Engineer: The target is a DUF5622 domain-containing protein from Sulfolobaceae.

Target sequence: MLKHGKYIYVDLGNKYLKVRVLKSRDENSPDRYVLTRFVTKYRPRNVEIVKLDNLPIEVRDKITNYFL

Starting nanobody, numbered sequentially along the chain: QVQLVESGGGLVQPGGSLRLSCAASGSGSFFPVMGWYRQAPGKQRELVAHIIGVRRIEYADSVKGRFTISRDNAKNTVYLQMNSLKPEDTAVYYCNERLPADFFFDSDYYEGYDSWGQGTQVTVSS

Structure prediction before any mutation:
């Protein structure tokens, strides 16, 4: 399945990580969140921004391991 | 497409030093796994060092204490400082960028990517 979902940004403190959310997946499933390699230091506008701590732990751990 | 451009190779005497650089460009602005591999004549390509994220670093046992990998995220560049070089370090050194298979790129989220530079020759000889 390709391109099902929307983009959000995760606030990492000093930068923002673009993440795809697969709306068809359960909200507590780590598979709902697919990481990209797009990072910006500028706060994005007109887009959902979520805090890292609000993500499922497996997603938080992955982001921490690869981006922090 | 990610492009990797290596520089800094050359001929050096045993005990000498070289600094390799690899600049990454293309799609994306952060490269979660970057590192260096090397291939000597008649041998398989082997990991030398890589950085995972910002500060997680792994070295091959044969280079620990002699080589230091670092990155400059503002320039999307990874460096390999090679000290106390030995003839056994003679090889073509390749920069590599790797995305684990569970990452989403500008395509299917099950797709993994890796990109390789063209290689830079390091020769350690008297």
């Amino acid at each position: 399945m390709l391109k099902h979902g929307k983009y959000i940004y995760v606030d990492l403190g000093n930068k923002y990580l673009k993440v795809r959310v697969l709306k068809s997946r359960d909200e507590n499933s780590p598979d709902r969140y697919v990481l990209t390699r797009f990072v910006t230091k500028y706060r994005p506008r007109n887009v959902e921004i979520v805090k890292l701590d609000n993500l499922p732990i497996e997603v938080r751990d992955k982001i921490t391991n690869y981006f922090l | 497409q990610v492009q990797l451009v290596e520089s800094g190779g050359g001929l050096v005497q045993p005990g000498g030093s070289l600094r390799l650089s690899c600049a990454a460009s293309g799609s994306g602005s952060f490269f979660p796994v970057m590192g260096w591999y090397r291939q000597a004549p008649g041998k398989q390509r082997e990991l030398v060092a890589h950085i995972i994220g910002v500060r997680r670093i792994e070295y091959a046992d044969s280079v620990k204490g002699r080589f230091t990998i670092s990155r400059d995220n503002a320039k999307n560049t990874v460096y390999l400082q090679m000290n106390s070089l030995k003839p056994e370090d003679t090889a073509v050194y390749y920069c590599n960028e790797r995305l684990p298979a569970d990452f989403f790129f500008d395509s299917d989220y099950y797709e993994g990517y890796d990109s390789w530079g063209q290689g830079t020759q390091v020769t350690v000889s008297s």

Analyst: None of these binders has been made or tested, so all structures and binding effects are predictions.

Engineer: How do F30Y, F105Y and Y109R together affect recognition? The binder's Phe30, in CDR1, rests on target Val39 and Phe67 and pairs backbones with Arg37. In CDR3, Phe105 lies against that arginine, and Tyr109 has no lasting contact.

Analyst: Predicted recognition is essentially the same, so the baseline stays. Tyr30 keeps the old contacts and adds packing on target Tyr66 and a hydrogen bond to its backbone, while Tyr105 and Arg109 hold nothing steadily. Gains and losses may cancel.

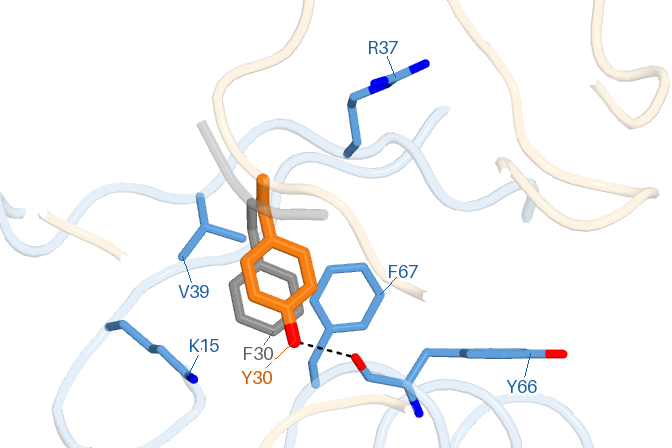
F30Y near target Arg37, Val39, Tyr66 and Phe67, with the old side chain gray, the new one orange and target residues blue. These views use one predicted model apiece and draw its polar contacts as dashes; some don't hold up in repeat predictions, and the text doesn't count them.

Engineer: Take P100F, F103Y and Y109F, all in CDR3. Pro100 rests on target Tyr66, Phe103 sits against target Leu35, Lys62, Tyr66 and Phe67, and Tyr109 is unengaged. True or false: this variant favors binding.

Analyst: False; it is predicted to disfavor binding. No reliable bound arrangement emerges, so contacts cannot show which mutation is responsible.

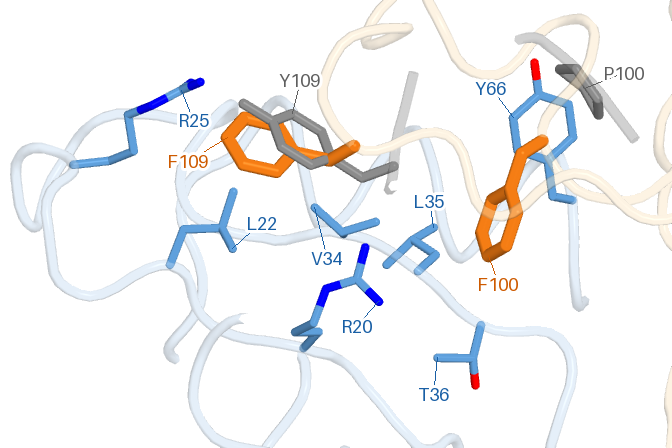
Y109F and P100F, with target Arg20, Leu22, Val34, Leu35 and Tyr66.

Engineer: Would you keep or drop P100F alone, replacing the proline that meets target Tyr66?

Analyst: Drop it; predicted binding suffers. The binder's placement is again uncertain. Proline is compact and restricts the backbone, so phenylalanine may crowd the site or loosen the loop.

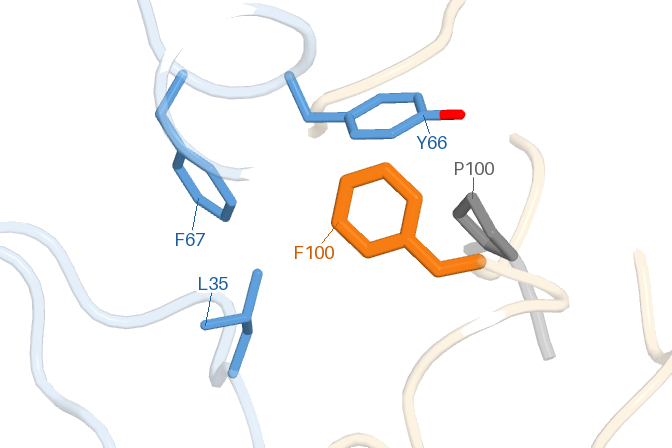
P100F, with target Leu35, Tyr66 and Phe67.

Engineer: Suppose I introduce F30D, where the binder meets target Arg37, Val39 and Phe67. What happens to binding?

Analyst: It is predicted to decrease, with no dependable docking position. A short, charged aspartate is probably a poor substitute for a ring covering hydrophobic side chains.

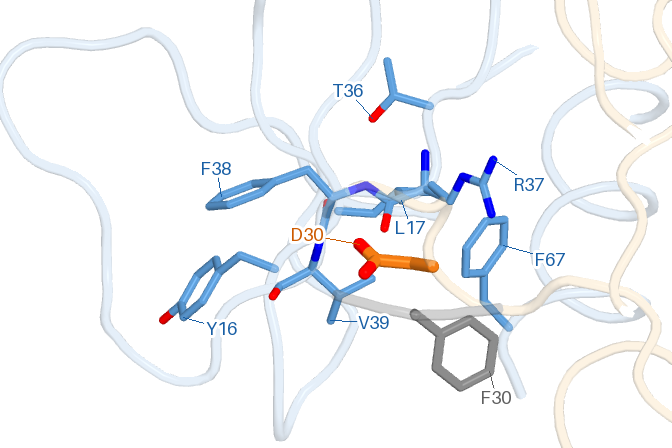
F30D laid onto the earlier design's pose, with target Arg37, Val39 and Phe67.

Engineer: Should I worry about S107R? That CDR3 serine only grazes target Leu2.

Analyst: No, it is predicted to enhance binding greatly, and it becomes the baseline. Arg107 has no stable partner itself. Elsewhere, binder Leu99, Asp102 and Phe105 gain contacts with target Arg37, Tyr66 and Pro30 respectively, while losses include binder Phe104's backbone bond to target Leu35. The loop may settle differently, but the contacts do not clearly explain so large a gain.

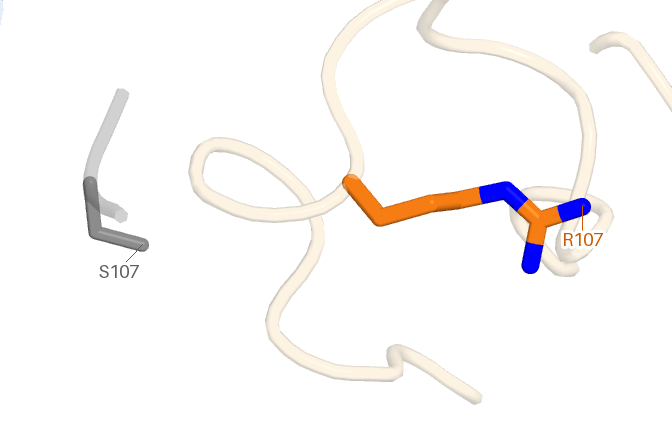
S107R, with the old binder laid onto the new pose and no target residue close enough to draw.

Engineer: Help me understand how P32L, D102G and Y109D affect recognition. Pro32, in CDR1, lies on target Arg37 and Tyr66. Asp102 hydrogen-bonds to target Lys62 and Tyr66, and Tyr109 brushes target Arg25.

Analyst: Predicted recognition suffers badly. Leu32 retains its neighbors and adds target Phe67, but Gly102 and Asp109 are disengaged, and binder Leu99 and Phe105 lose packing. Trading aspartate's hydrogen bonds for glycine's flexibility could be costly, though this variant does not isolate that.

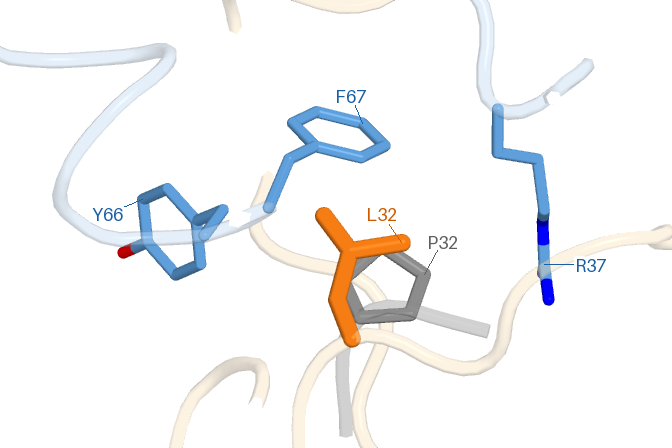
P32L, with target Arg37, Tyr66 and Phe67.

Engineer: True or false: P100R, replacing the proline against target Tyr66, favors binding over the baseline.

Analyst: False; computed binding is much weaker. Arg100 finds no lasting partner, and binder Asp102 loses its hydrogen bond to target Tyr66. A new salt bridge from binder Asp108 to target Lys3 apparently cannot make up for the disturbance around that tyrosine.

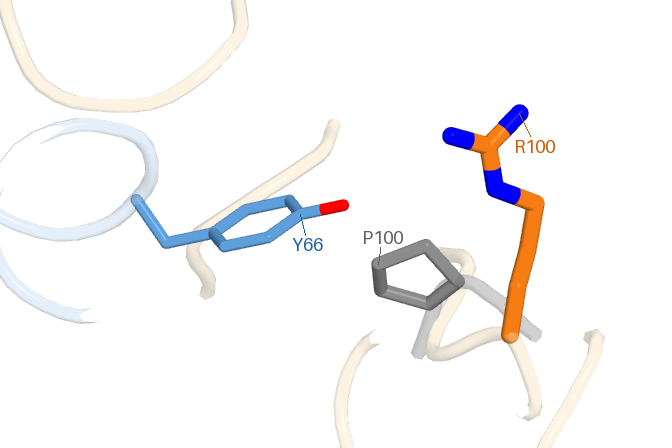
P100R, with target Tyr66.

Engineer: P100M puts methionine at that same contact with target Tyr66. Keep or drop?

Analyst: Drop it; predicted binding falls sharply. Met100 only skims the tyrosine. With aromatic, charged and flexible hydrophobic replacements all faring worse, proline's shape or rigidity seems to be what matters.

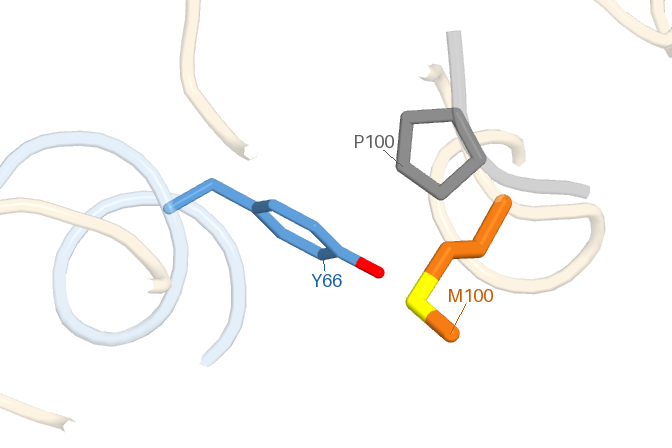
P100M, with target Tyr66.

Engineer: What happens if I introduce F30W and E111Y? Phe30 still meets target Arg37, Val39 and Phe67, while Glu111, in CDR3, has no regular partner.

Analyst: Predicted binding increases, and both mutations join the baseline. Trp30 preserves the old contacts, adds packing and hydrogen bonding with target Arg37, and bonds to the backbone of target Tyr66. Tyr111 only brushes Arg37. Binder Asp102 gains a salt bridge to target Lys62, while binder Glu97 loses its bridge to Arg37. Tryptophan's broad ring and NH donor plausibly suit this partly polar patch, but neither mutation is seen alone.

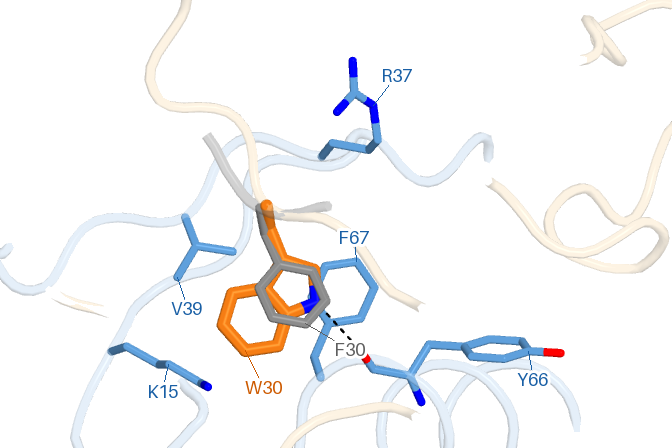
F30W, with target Arg37, Val39, Tyr66 and Phe67.

Engineer: Should I worry about P32A, R56N and D106A? Pro32 rests on target Tyr66, and Arg56, in CDR2, grazes target Asn65. Asp106, in CDR3, forms a salt bridge with target Arg25 while sitting near the target's like-charged Asp31.

Analyst: Yes, binding is predicted to worsen greatly. Ala32 and Asn56 keep similar contacts, but Ala106 has none, and the bridge from binder Asp102 to target Lys62 also disappears. Lost charge pairing may outweigh any relief from repulsion, though removing the proline could contribute.

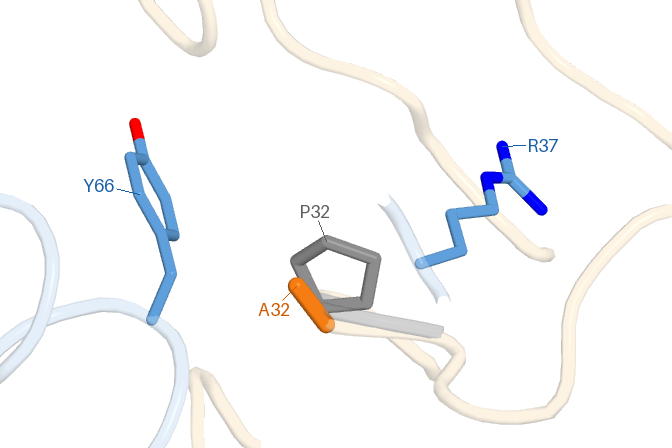
P32A, with target Arg37 and Tyr66.

Engineer: I wonder what P100L, D106E and Y109D do to recognition. Pro100 touches target Tyr66, Asp106 pairs with target Arg25, and Tyr109 now lies against target Arg20, Leu22 and Val34.

Analyst: Modelled recognition suffers severely, leaving no trustworthy picture of the complex. That fits the other Pro100 replacements, but lengthening the acid at 106 or losing the ring at 109 might also hurt.

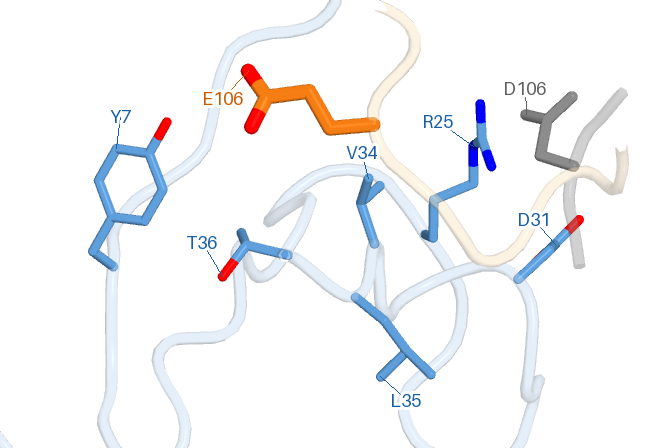
D106E laid onto the earlier design's pose, with target Arg25, Asp31 and Val34.

Engineer: Consider W30Y, P32E and R56N. Trp30 engages target Arg37, Val39, Tyr66 and Phe67, Pro32 shares that Tyr66, and Arg56 lightly touches target Asn65. True or false: these favor binding.

Analyst: False; they are predicted to disfavor it strongly, and the binder cannot be placed reliably. Tyrosine at 30 is tolerated in an earlier combination, which casts some suspicion on putting glutamate in proline's packing site, but the cause is unresolved.

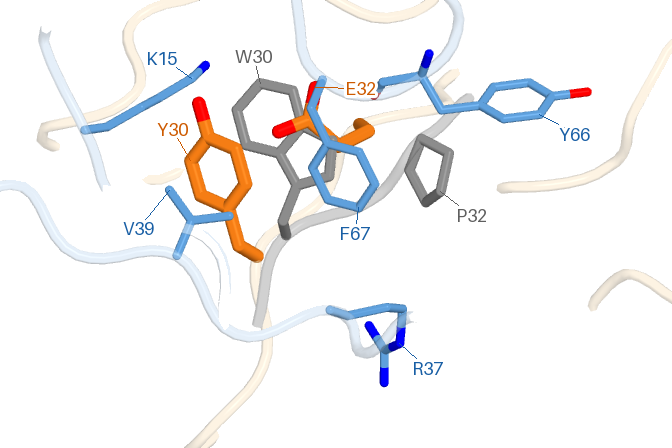
W30Y and P32E laid onto the earlier design's pose, with target Arg37, Val39, Tyr66 and Phe67.

Engineer: Would you keep or drop F104L? This CDR3 phenylalanine leans on target Val34.

Analyst: Drop it from this baseline; predicted binding is far poorer. Leu104 still reaches the valine, but the binder shifts, and its Val54 loses a backbone hydrogen bond with target Leu68. In this sequence, the larger ring may help seat the binder.

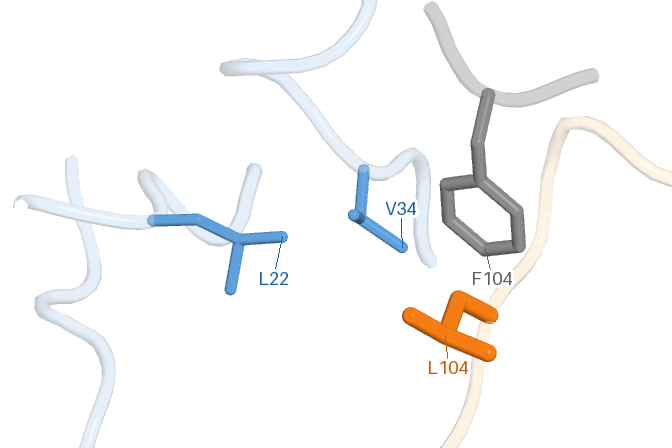
F104L, with the old binder laid onto the new pose, beside target Leu22 and Val34.

Engineer: Say I introduce D102N. Asp102 hydrogen-bonds to target Lys62 and Tyr66, forming a salt bridge with the first and resting against the second. What happens?

Analyst: Computed binding decreases steeply. The binder moves, and Asn102 retains only the bond from its backbone to target Lys62. Asparagine is similar in size but neutral, which suggests the negative charge matters.

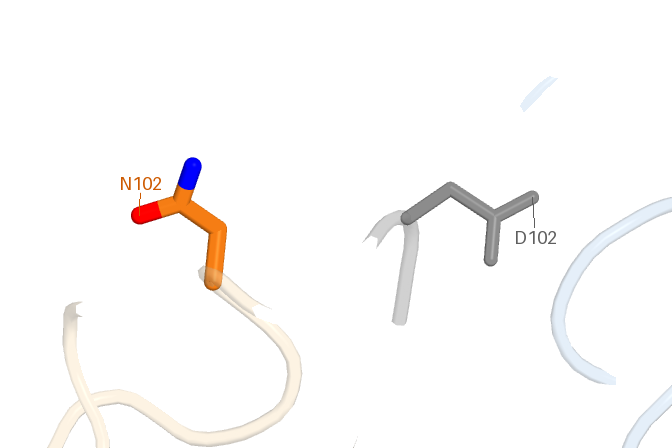
D102N, with the old binder laid onto the new pose and no target residue near enough to draw.

Engineer: Should I worry about F104L, D108S and G112D together? Phe104 touches target Val34, while Asp108 and Gly112, also in CDR3, make no persistent contact.

Analyst: No, binding is expected to improve, and this becomes the baseline. Leu104 now meets target Val34 and Leu35, and binder Tyr111 hydrogen-bonds to target Arg37. Ser108 and Asp112 have no steady partners. Since F104L alone is harmful, one or both companions probably help indirectly, perhaps by reshaping the loop.

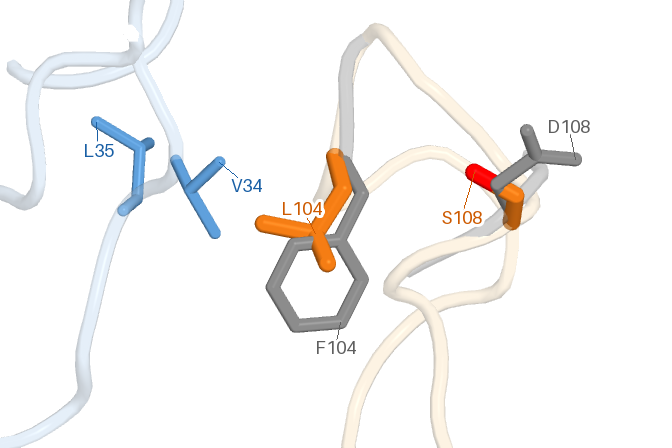
F104L and D108S, with target Val34 and Leu35.

Engineer: How does D102Q affect recognition? Asp102 still holds target Lys62 and Tyr66.

Analyst: Predicted recognition suffers greatly. The binder repositions, and Gln102 bonds instead to the backbone of target Pro30, Tyr33 and Leu35. As with asparagine, a neutral amide seems unable to replace the carboxylate's anchoring role.

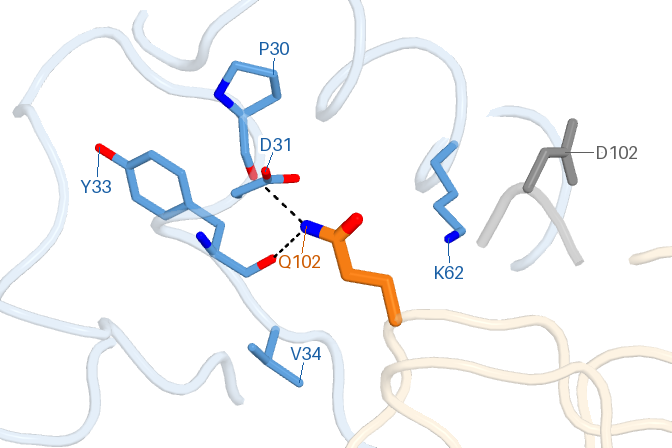
D102Q, with the old binder laid onto the new pose, beside target Pro30, Tyr33 and Lys62.

Engineer: Take P32Q and I52Q. Pro32 sits against target Arg37 and Tyr66, and Ile52, in CDR2, meets the same tyrosine. True or false: the pair favors binding.

Analyst: False; modelled binding is much worse. Gln32 contacts target Phe67 instead, while Gln52 stays on the tyrosine. Binder Trp30 and Val54 both lose hydrogen bonds. Flexible polar side chains may unsettle this nonpolar packing, though their effects cannot be separated.

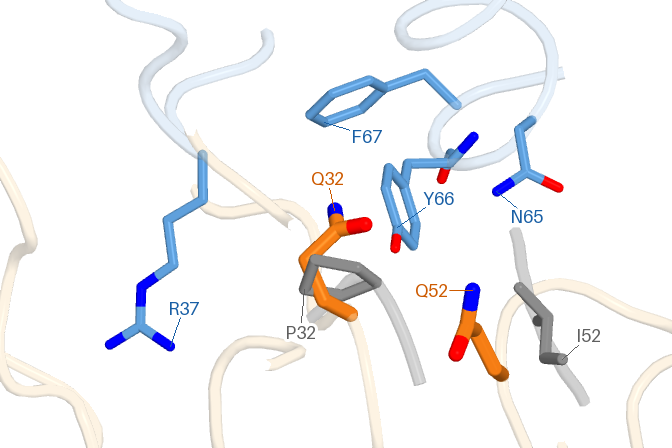
P32Q and I52Q, with target Arg37, Asn65, Tyr66 and Phe67.

Engineer: Keep or drop S29P, F105L and Y111M? Ser29, in CDR1, touches target Arg37, and Tyr111 hydrogen-bonds to it. Phe105 spans target Pro30, Asp31, Glu58, Val59 and Lys62.

Analyst: Drop them; predicted binding suffers heavily. Pro29 still touches the arginine, but Met111 lets go, and Leu105 reaches only target Lys62. Reduced surface coverage and the missing hydroxyl are both plausible causes.

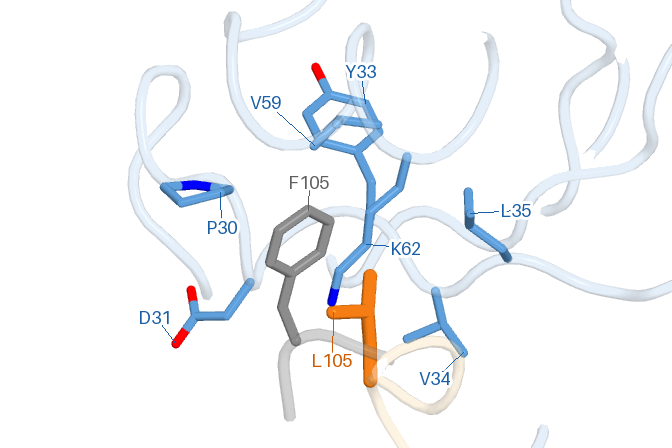
F105L, with target Pro30, Asp31, Val59 and Lys62.

Engineer: Which design comes out best overall?

Analyst: The one carrying F30W, F104L, S107R, D108S, E111Y and G112D. It is predicted to bind far better than the starting nanobody, with a confidently modelled interface.

Its sequence is: QVQLVESGGGLVQPGGSLRLSCAASGSGSWFPVMGWYRQAPGKQRELVAHIIGVRRIEYADSVKGRFTISRDNAKNTVYLQMNSLKPEDTAVYYCNERLPADFLFDRSYYYDYDSWGQGTQVTVSS

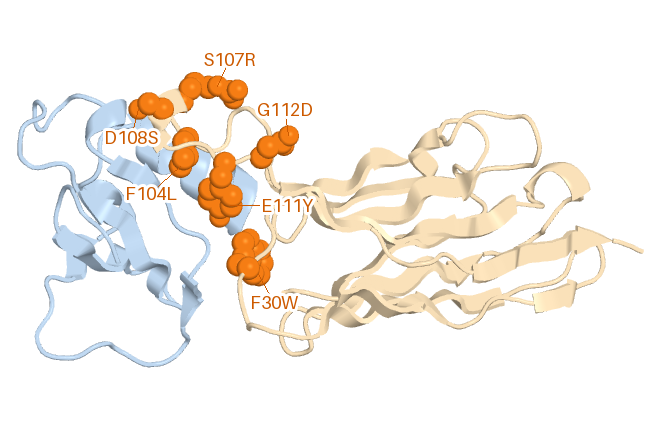
The whole final complex, with the target pale blue, the binder pale orange and side chains that differ from the start as orange spheres.

Engineer: What does this target want from a binder?

Analyst: The predictions favor close packing around the target's Tyr66 and Phe67 and along its stretch from Val34 to Val39. On the binder, that means an aromatic at 30, with tryptophan in the best design, and proline at 100, supported by nonpolar Pro32, Ile52 and Phe103. Binder Phe105 covers a broad neighboring patch, Tyr109 lies on target Leu22 and Val34, and Val54 holds target Leu68.

Among polar contacts, they favor aspartate at 102, facing target Lys62 and Tyr66. Binder Asp106 pairs with target Arg25, and binder Tyr111 with target Arg37, though neither is changed in isolation. Arginine at 107 helps predicted binding without a steady contact, and leucine at 104 is favored only alongside Ser108 and Asp112.

They argue against replacing Pro100, neutralizing Asp102 or putting aspartate at 30. Every variant that replaces Pro32 also fares much worse, although always in company with other mutations.